Fitting a nanobody to a DNA polymerase beta domain protein

How does a binder grip a surface where charged side chains sit among aromatic rings? The target, a DNA polymerase beta domain protein region from the Terrabacteria group, presents glutamates, lysines, a histidine and tryptophans across a helix and nearby loops. Covering their nonpolar parts pays, but pulling their polar groups from water without supplying new partners is costly.

Target sequence: MTTTLNRNFNVPLKKIAEFCHKWEIIEFAVFGSILRDDFSSDSDIDCLVKFSENSYWSLFDRVKMKEELALILNRKVDLVNRKSIENSENWLRKQEILKTNKVIYVKE

Starting nanobody: EVQLVESGGGLVQPGGSLRLSCAASGFTFSIYAMSWVRQAPGKGLEWIGRISAPGKTNYNPSLESLVTISRDNSKNTLYLQMNSLRAEDTATYYCARVPVGYRIGDTNNPDIVWGQGTTVTVSS

All structures and changes in binding here are computed, not measured. Numbering is sequential along each chain rather than by an antibody scheme.

At the start, binder I31 and Y32 in CDR1 lie against the target's helix. CDR2 reaches target K22, E24 and W57, while V100 in CDR3 sits among target H21, E24 and K107. Each mutant carries substitutions in the binder and is compared with the working design, the best so far.

Problem. What happens to predicted binding in the S52→T, V100→W, I104→N mutant?

Solution. It likely goes down. V100 packs against the target, whereas binder S52 and I104 only graze it. The mutant has no reliable pose, so the responsible substitution is unclear. The starting design stays.

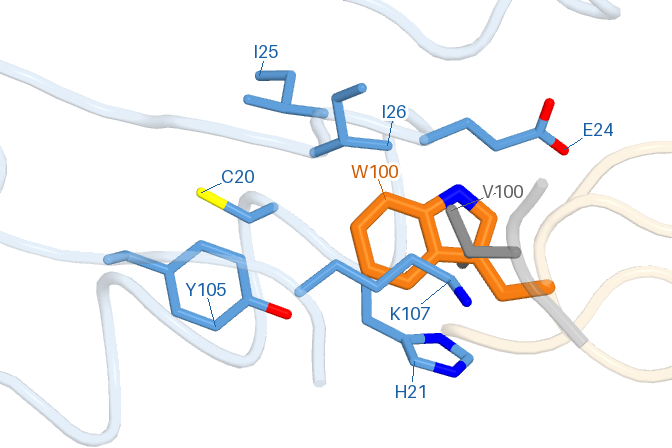
V100→W near target H21, E24 and K107, with the old side chain gray, the new one orange and target residues blue. Here and below, any dashes link polar atoms that lie close in one sampled model; the discussion ignores those that don't recur across predictions.

Problem. Is predicted binding lost with S52→D?

Solution. Yes, it is predicted to decline sharply. Binder S52, in CDR2, lies just within reach of target E24 and W57. No dependable pose emerges, but an aspartate there would plausibly repel the glutamate and be costly to bury beside the ring.

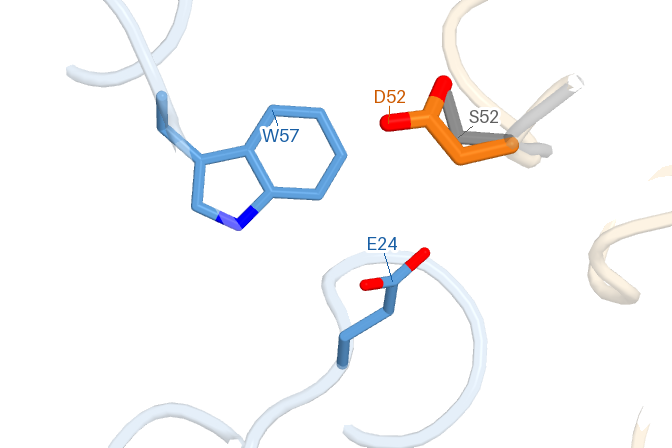
S52→D laid onto the earlier design's pose, beside target E24 and W57.

Problem. Is Y32→W with V100→L something I'd regret ordering, binding-wise?

Solution. No, it improves predicted binding and becomes the working design. W32 rests on target H21, as the tyrosine does. L100 gives up a backbone hydrogen bond to target K107 but keeps valine's packing partners and adds target I26. More nonpolar coverage may explain the gain, though neither substitution is isolated.

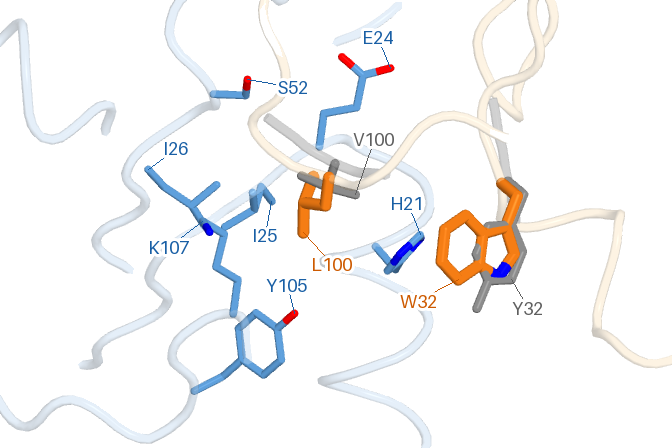
V100→L and Y32→W with target H21, E24, I26 and K107.

Problem. Is modelled binding preserved, improved or reduced following D106→H?

Solution. Preserved, by prediction, and the working design stays. Neither residue at this CDR3 position steadily touches the target. Elsewhere, L100 leaves target H21, and binder Y102 and I104 lose contacts with target N54. The contacts do not explain why this costs so little.

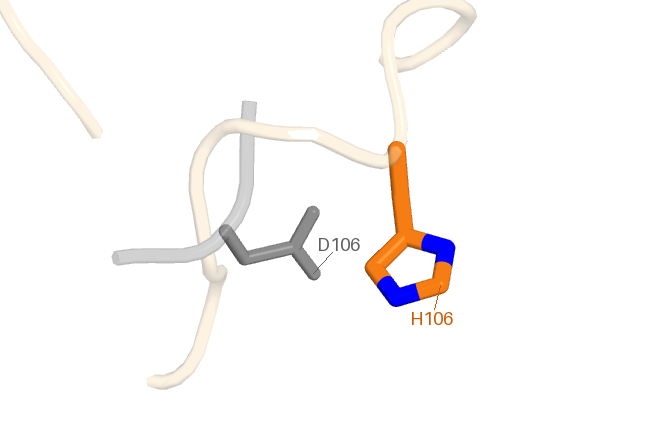
D106→H, with the old binder laid onto the new pose and no target residue close enough to draw.

Problem. Are I31→V, W32→F and R103→N expected to increase affinity for the target?

Solution. No; a decrease is expected. The smaller CDR1 residues keep their packing partners, but V31 lacks the backbone hydrogen bond to target H21. Position 103 in CDR3 only brushes target N54 either way. A looser fit on the helix is one possible cause.

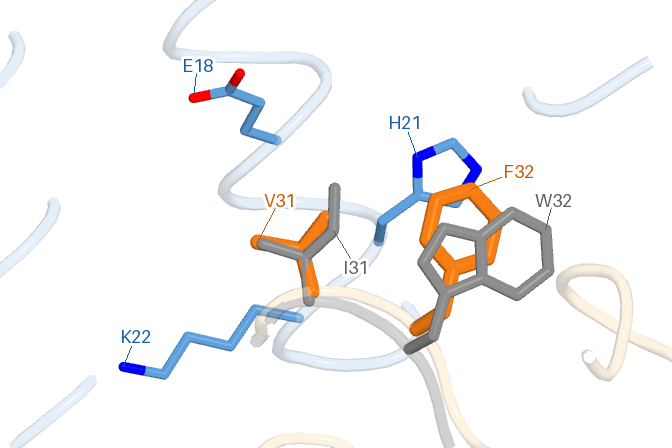
I31→V and W32→F beside target E18, H21 and K22.

Problem. What happens to predicted binding with S52→A, L100→F and R103→P?

Solution. It likely goes up, and all three substitutions enter the working design. F100 keeps target H21, E24 and K107 and trades target I26 for I25 and S52. Binder A52 and P103 remain marginal contacts. The ring's broad face may drive the gain, although credit cannot be divided. The gain comes despite binder K56 losing its salt bridge to target D61, and I104 its packing on target N54.

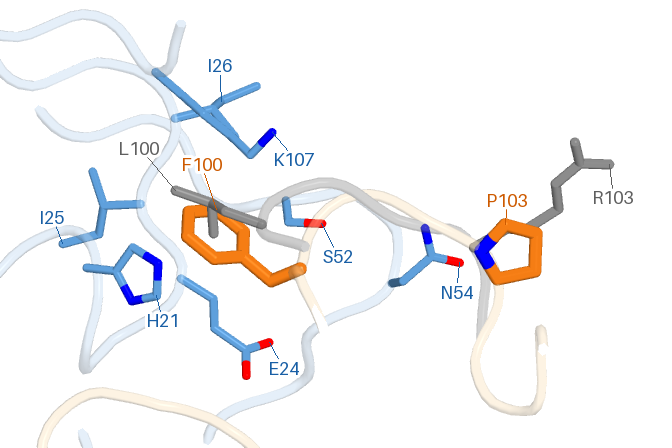
L100→F and R103→P with target H21, E24, I25, S52, N54 and K107.

Problem. Is predicted binding lost with I31→M and F100→L?

Solution. Yes, a steep decline is predicted. I31 normally lies across target E18, H21 and K22, and the mutant cannot be placed reliably. Leucine at 100 supports a pose in an earlier design, so flexible methionine may compound the loss of the ring.

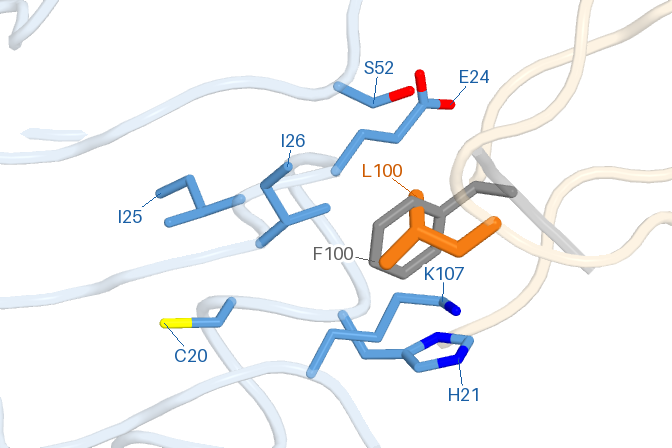
F100→L among target H21, E24, I25 and K107.

Problem. Would I regret ordering R50→Y, A53→Y and G101→L together?

Solution. Probably; predicted binding gets much worse. The mutant removes the arginine that pairs with target E24 and adds bulk where A53 meets target K22 and G101 skims target S52 and N54. Lost charge pairing and crowding are both plausible, but there is no trustworthy pose to check.

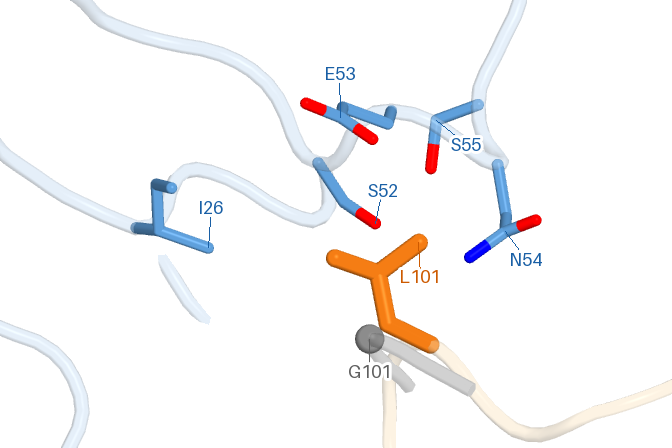
G101→L laid onto the earlier design's pose, near target S52, E53 and N54.

Problem. Is modelled binding preserved, improved or reduced following D111→G?

Solution. Improved, by prediction, so G111 joins the working design. This CDR3 position makes no lasting target contact before or after, yet binder A52 now settles against target W57. Removing a charge or freeing the backbone may help indirectly; the contacts leave the mechanism open.

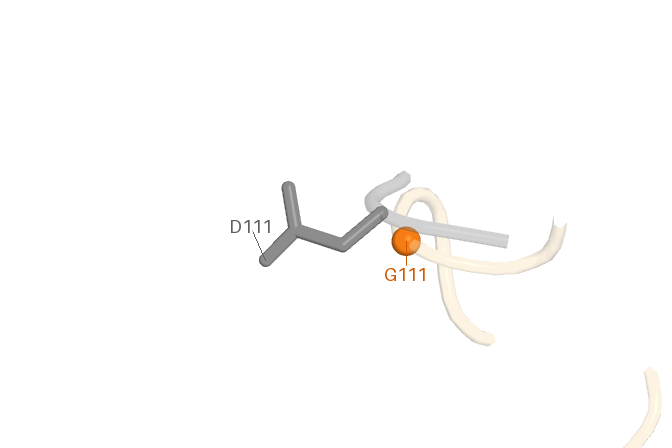
D111→G, with no target residue close enough to draw.

Problem. Are R50→K, P54→V and F100→H expected to increase affinity?

Solution. No; a large decrease is expected. K50 keeps the salt bridge to target E24, and V54 keeps proline's partners. H100 hydrogen bonds to target Y105 and the I25 backbone but stops packing on target I25, S52 and K107. Binder K56 regains target D61, while A52 leaves target W57. The new polar bonds seem a poor exchange for packing, though any of the substitutions could contribute.

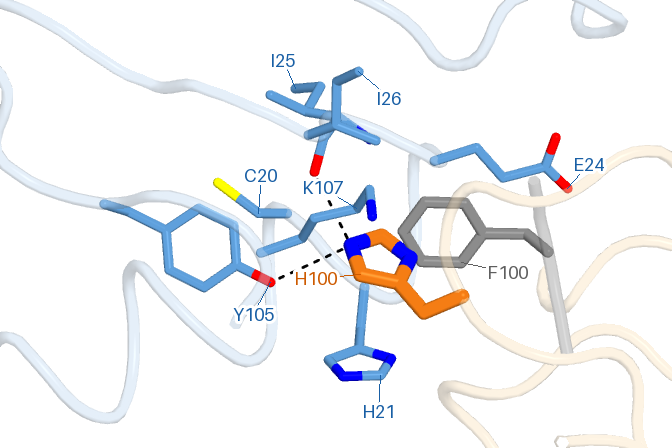
F100→H with target H21, E24, I25 and Y105.

Problem. What happens to predicted binding in the P54→K mutant?

Solution. It likely falls a long way. P54, in CDR2, nestles against target K22, W23 and W57, and the mutant finds no convincing pose. Lysine probably sacrifices proline's compact, rigid fit while bringing positive charge near target lysines.

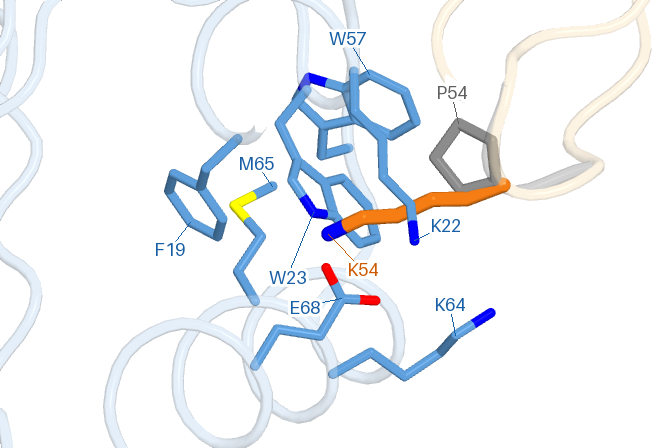
P54→K laid onto the earlier design's pose, near target K22, W23, W57 and K64.

Problem. Is predicted binding lost with S30→A, A53→V and Y102→R?

Solution. Yes, it is expected to decline heavily. In the working design, S30 grazes target K22, A53 packs against it, and the Y102 backbone hydrogen bonds to target N54. Branched valine may crowd that lysine, but the mutant's placement is too uncertain to tell.

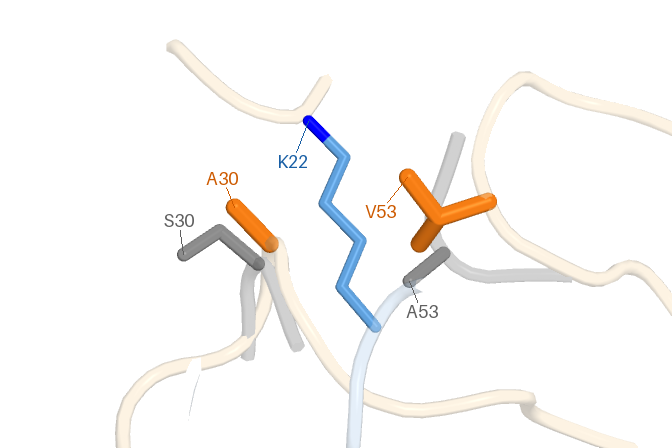
A53→V and S30→A beside target K22.

Problem. Is A52→L with P54→E something I'd regret ordering?

Solution. Probably; computed binding gets far worse. Both original residues are compact and lie against target W57. With no credible new pose, one can only infer that this spot resists leucine's bulk, glutamate's charge, or both.

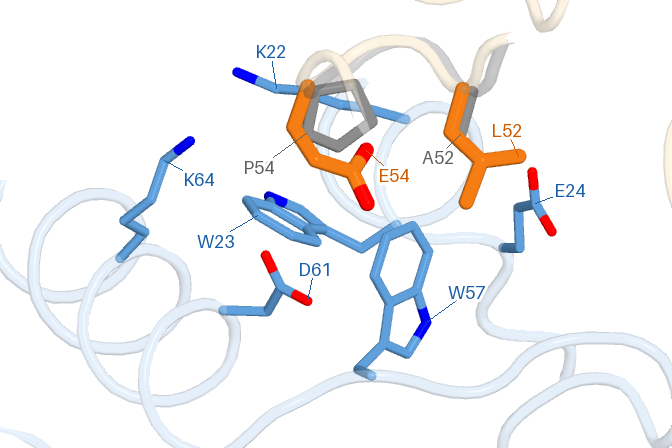
P54→E and A52→L laid onto the earlier design's pose, near target W23, E24 and W57.

Problem. Is modelled binding preserved, improved or reduced following K56→R?

Solution. Preserved, by prediction, so lysine stays. At this CDR2 position, both residues hydrogen bond to the target's Y56 backbone and lean on its W57. Arginine adds a hydrogen bond to target S58 and a salt bridge to target D61, which may merely repay the cost of displacing water.

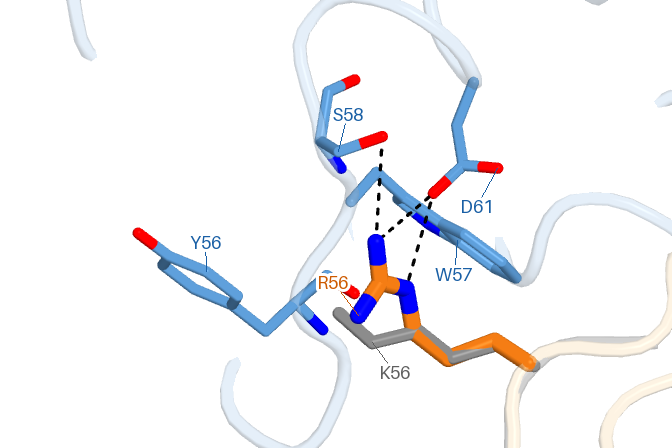
K56→R with target Y56, W57, S58 and D61.

Problem. Is F100→W expected to increase affinity for the target?

Solution. No; a large decrease is expected. Tryptophan retains all of phenylalanine's partners, reaches target I26 and hydrogen bonds to target H21, so the contacts alone do not explain the drop. The larger ring may fit only with strain.

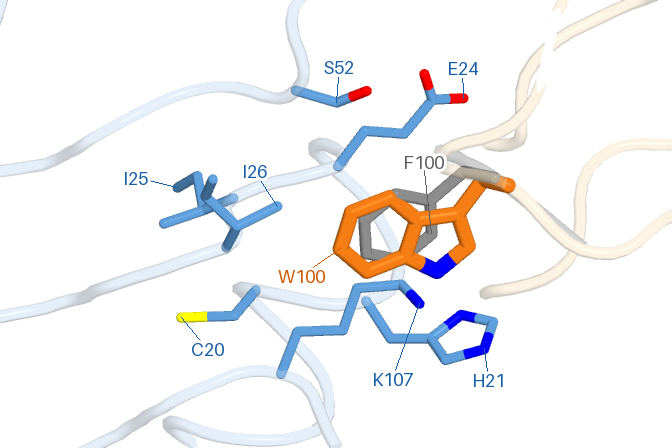
F100→W among target H21, E24, I25, I26, S52 and K107.

Problem. What happens to predicted binding with A33→P, F100→N and P103→S?

Solution. It likely drops substantially. N100 hydrogen bonds to the target's I25 backbone but packs only against target E24. P33 in CDR1 also meets that glutamate, and S103 stays peripheral. Binder Y102 gains a hydrogen bond to target K107, while I31 loses its bond to target H21. Losing the ring is a likely contributor, though it is not isolated.

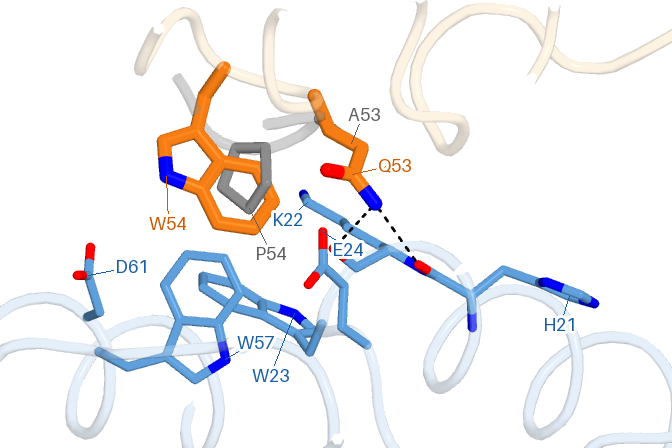
A53→Q and P54→W near target K22, W23 and W57.

Problem. Is predicted binding lost with A33→P, F100→N and P103→S?

Solution. Yes, the substantial predicted decline and the contacts just described belong to this mutant. The mutant that precedes it in order, A53→Q with P54→W, is also predicted to bind far worse. That pair replaces compact CDR2 residues lying against target K22, W23 and W57 and yields no reliable pose, plausibly through crowding. Neither mutant is carried forward.

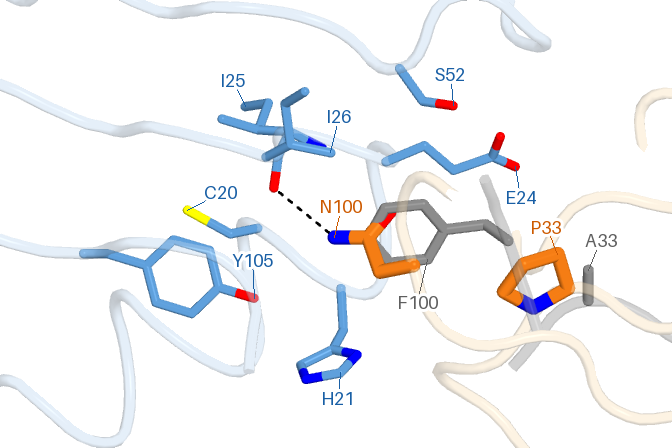
F100→N and A33→P with target H21, E24 and I25.

Problem. Would I regret ordering W32→Y, F100→V and G111→D together?

Solution. Probably; predicted binding gets much worse. All three restore starting residues. Y32 still meets target H21, D111 makes no steady contact, and binder K56 adds packing on target Y56. V100, however, falls short of target I25 and S52. Both that shorter reach and the reversal of the favorable D111→G probably contribute.

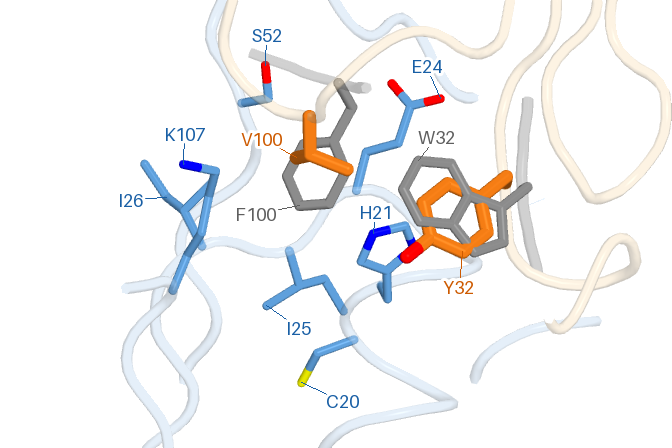
F100→V and W32→Y with target H21, E24, I25, S52 and K107.

Problem. Is modelled binding preserved, improved or reduced following W32→Y, M34→F and F100→L?

Solution. Greatly reduced, by prediction. Y32 keeps target H21, and position 34 in CDR1 has no steady target contact either way. L100 packs only against target E24 and K107, although the G101 backbone gains a hydrogen bond to target S52. Thinner packing may be responsible, but F34 could also disturb the nanobody internally.

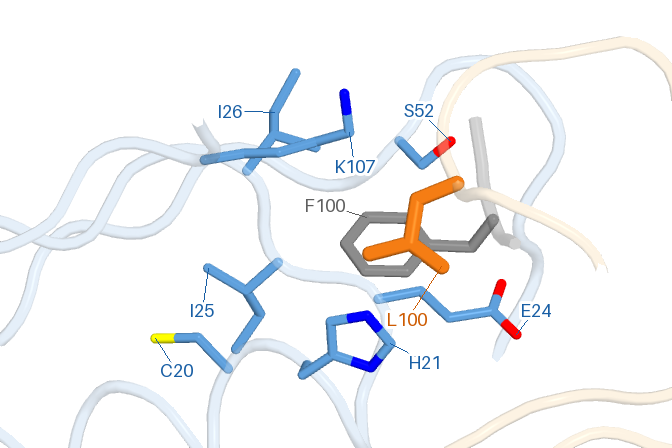
F100→L beside target H21, E24, S52 and K107.

The best design overall carries Y32→W, S52→A, V100→F, R103→P and D111→G. It is predicted to bind far better than the start, and its interface is modelled with confidence.

Final sequence: EVQLVESGGGLVQPGGSLRLSCAASGFTFSIWAMSWVRQAPGKGLEWIGRIAAPGKTNYNPSLESLVTISRDNSKNTLYLQMNSLRAEDTATYYCARVPFGYPIGDTNNPGIVWGQGTTVTVSS

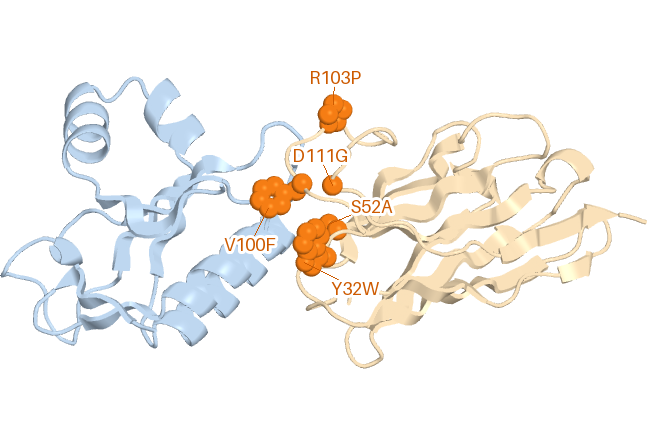
The whole final complex, with the target pale blue, the binder pale orange and side chains that differ from the start as orange spheres.

The predictions favor phenylalanine at binder position 100, spread across target H21, E24, I25, S52 and K107. Tryptophan fares much worse on its own. Replacing the phenylalanine with smaller or more polar residues also fares poorly, though always alongside other substitutions. Nearby, the Y102 backbone bonds to target N54, and glycine is preferred to aspartate at 111 without steadily touching the target.

In CDR2, the predictions favor compact A52, A53 and P54 against target K22, W23 and W57. Positive side chains flank them: R50 pairs with target E24, and either lysine or arginine at 56 reaches the target's Y56 backbone. In CDR1, they favor I31, with its backbone hydrogen bond, and an aromatic ring at 32, both against target H21.

They argue against charge at binder positions 52 and 54 and, less cleanly, against bulk anywhere from 52 to 54. Above all, they favor snug nonpolar packing and give little reason to trade it for extra hydrogen bonds.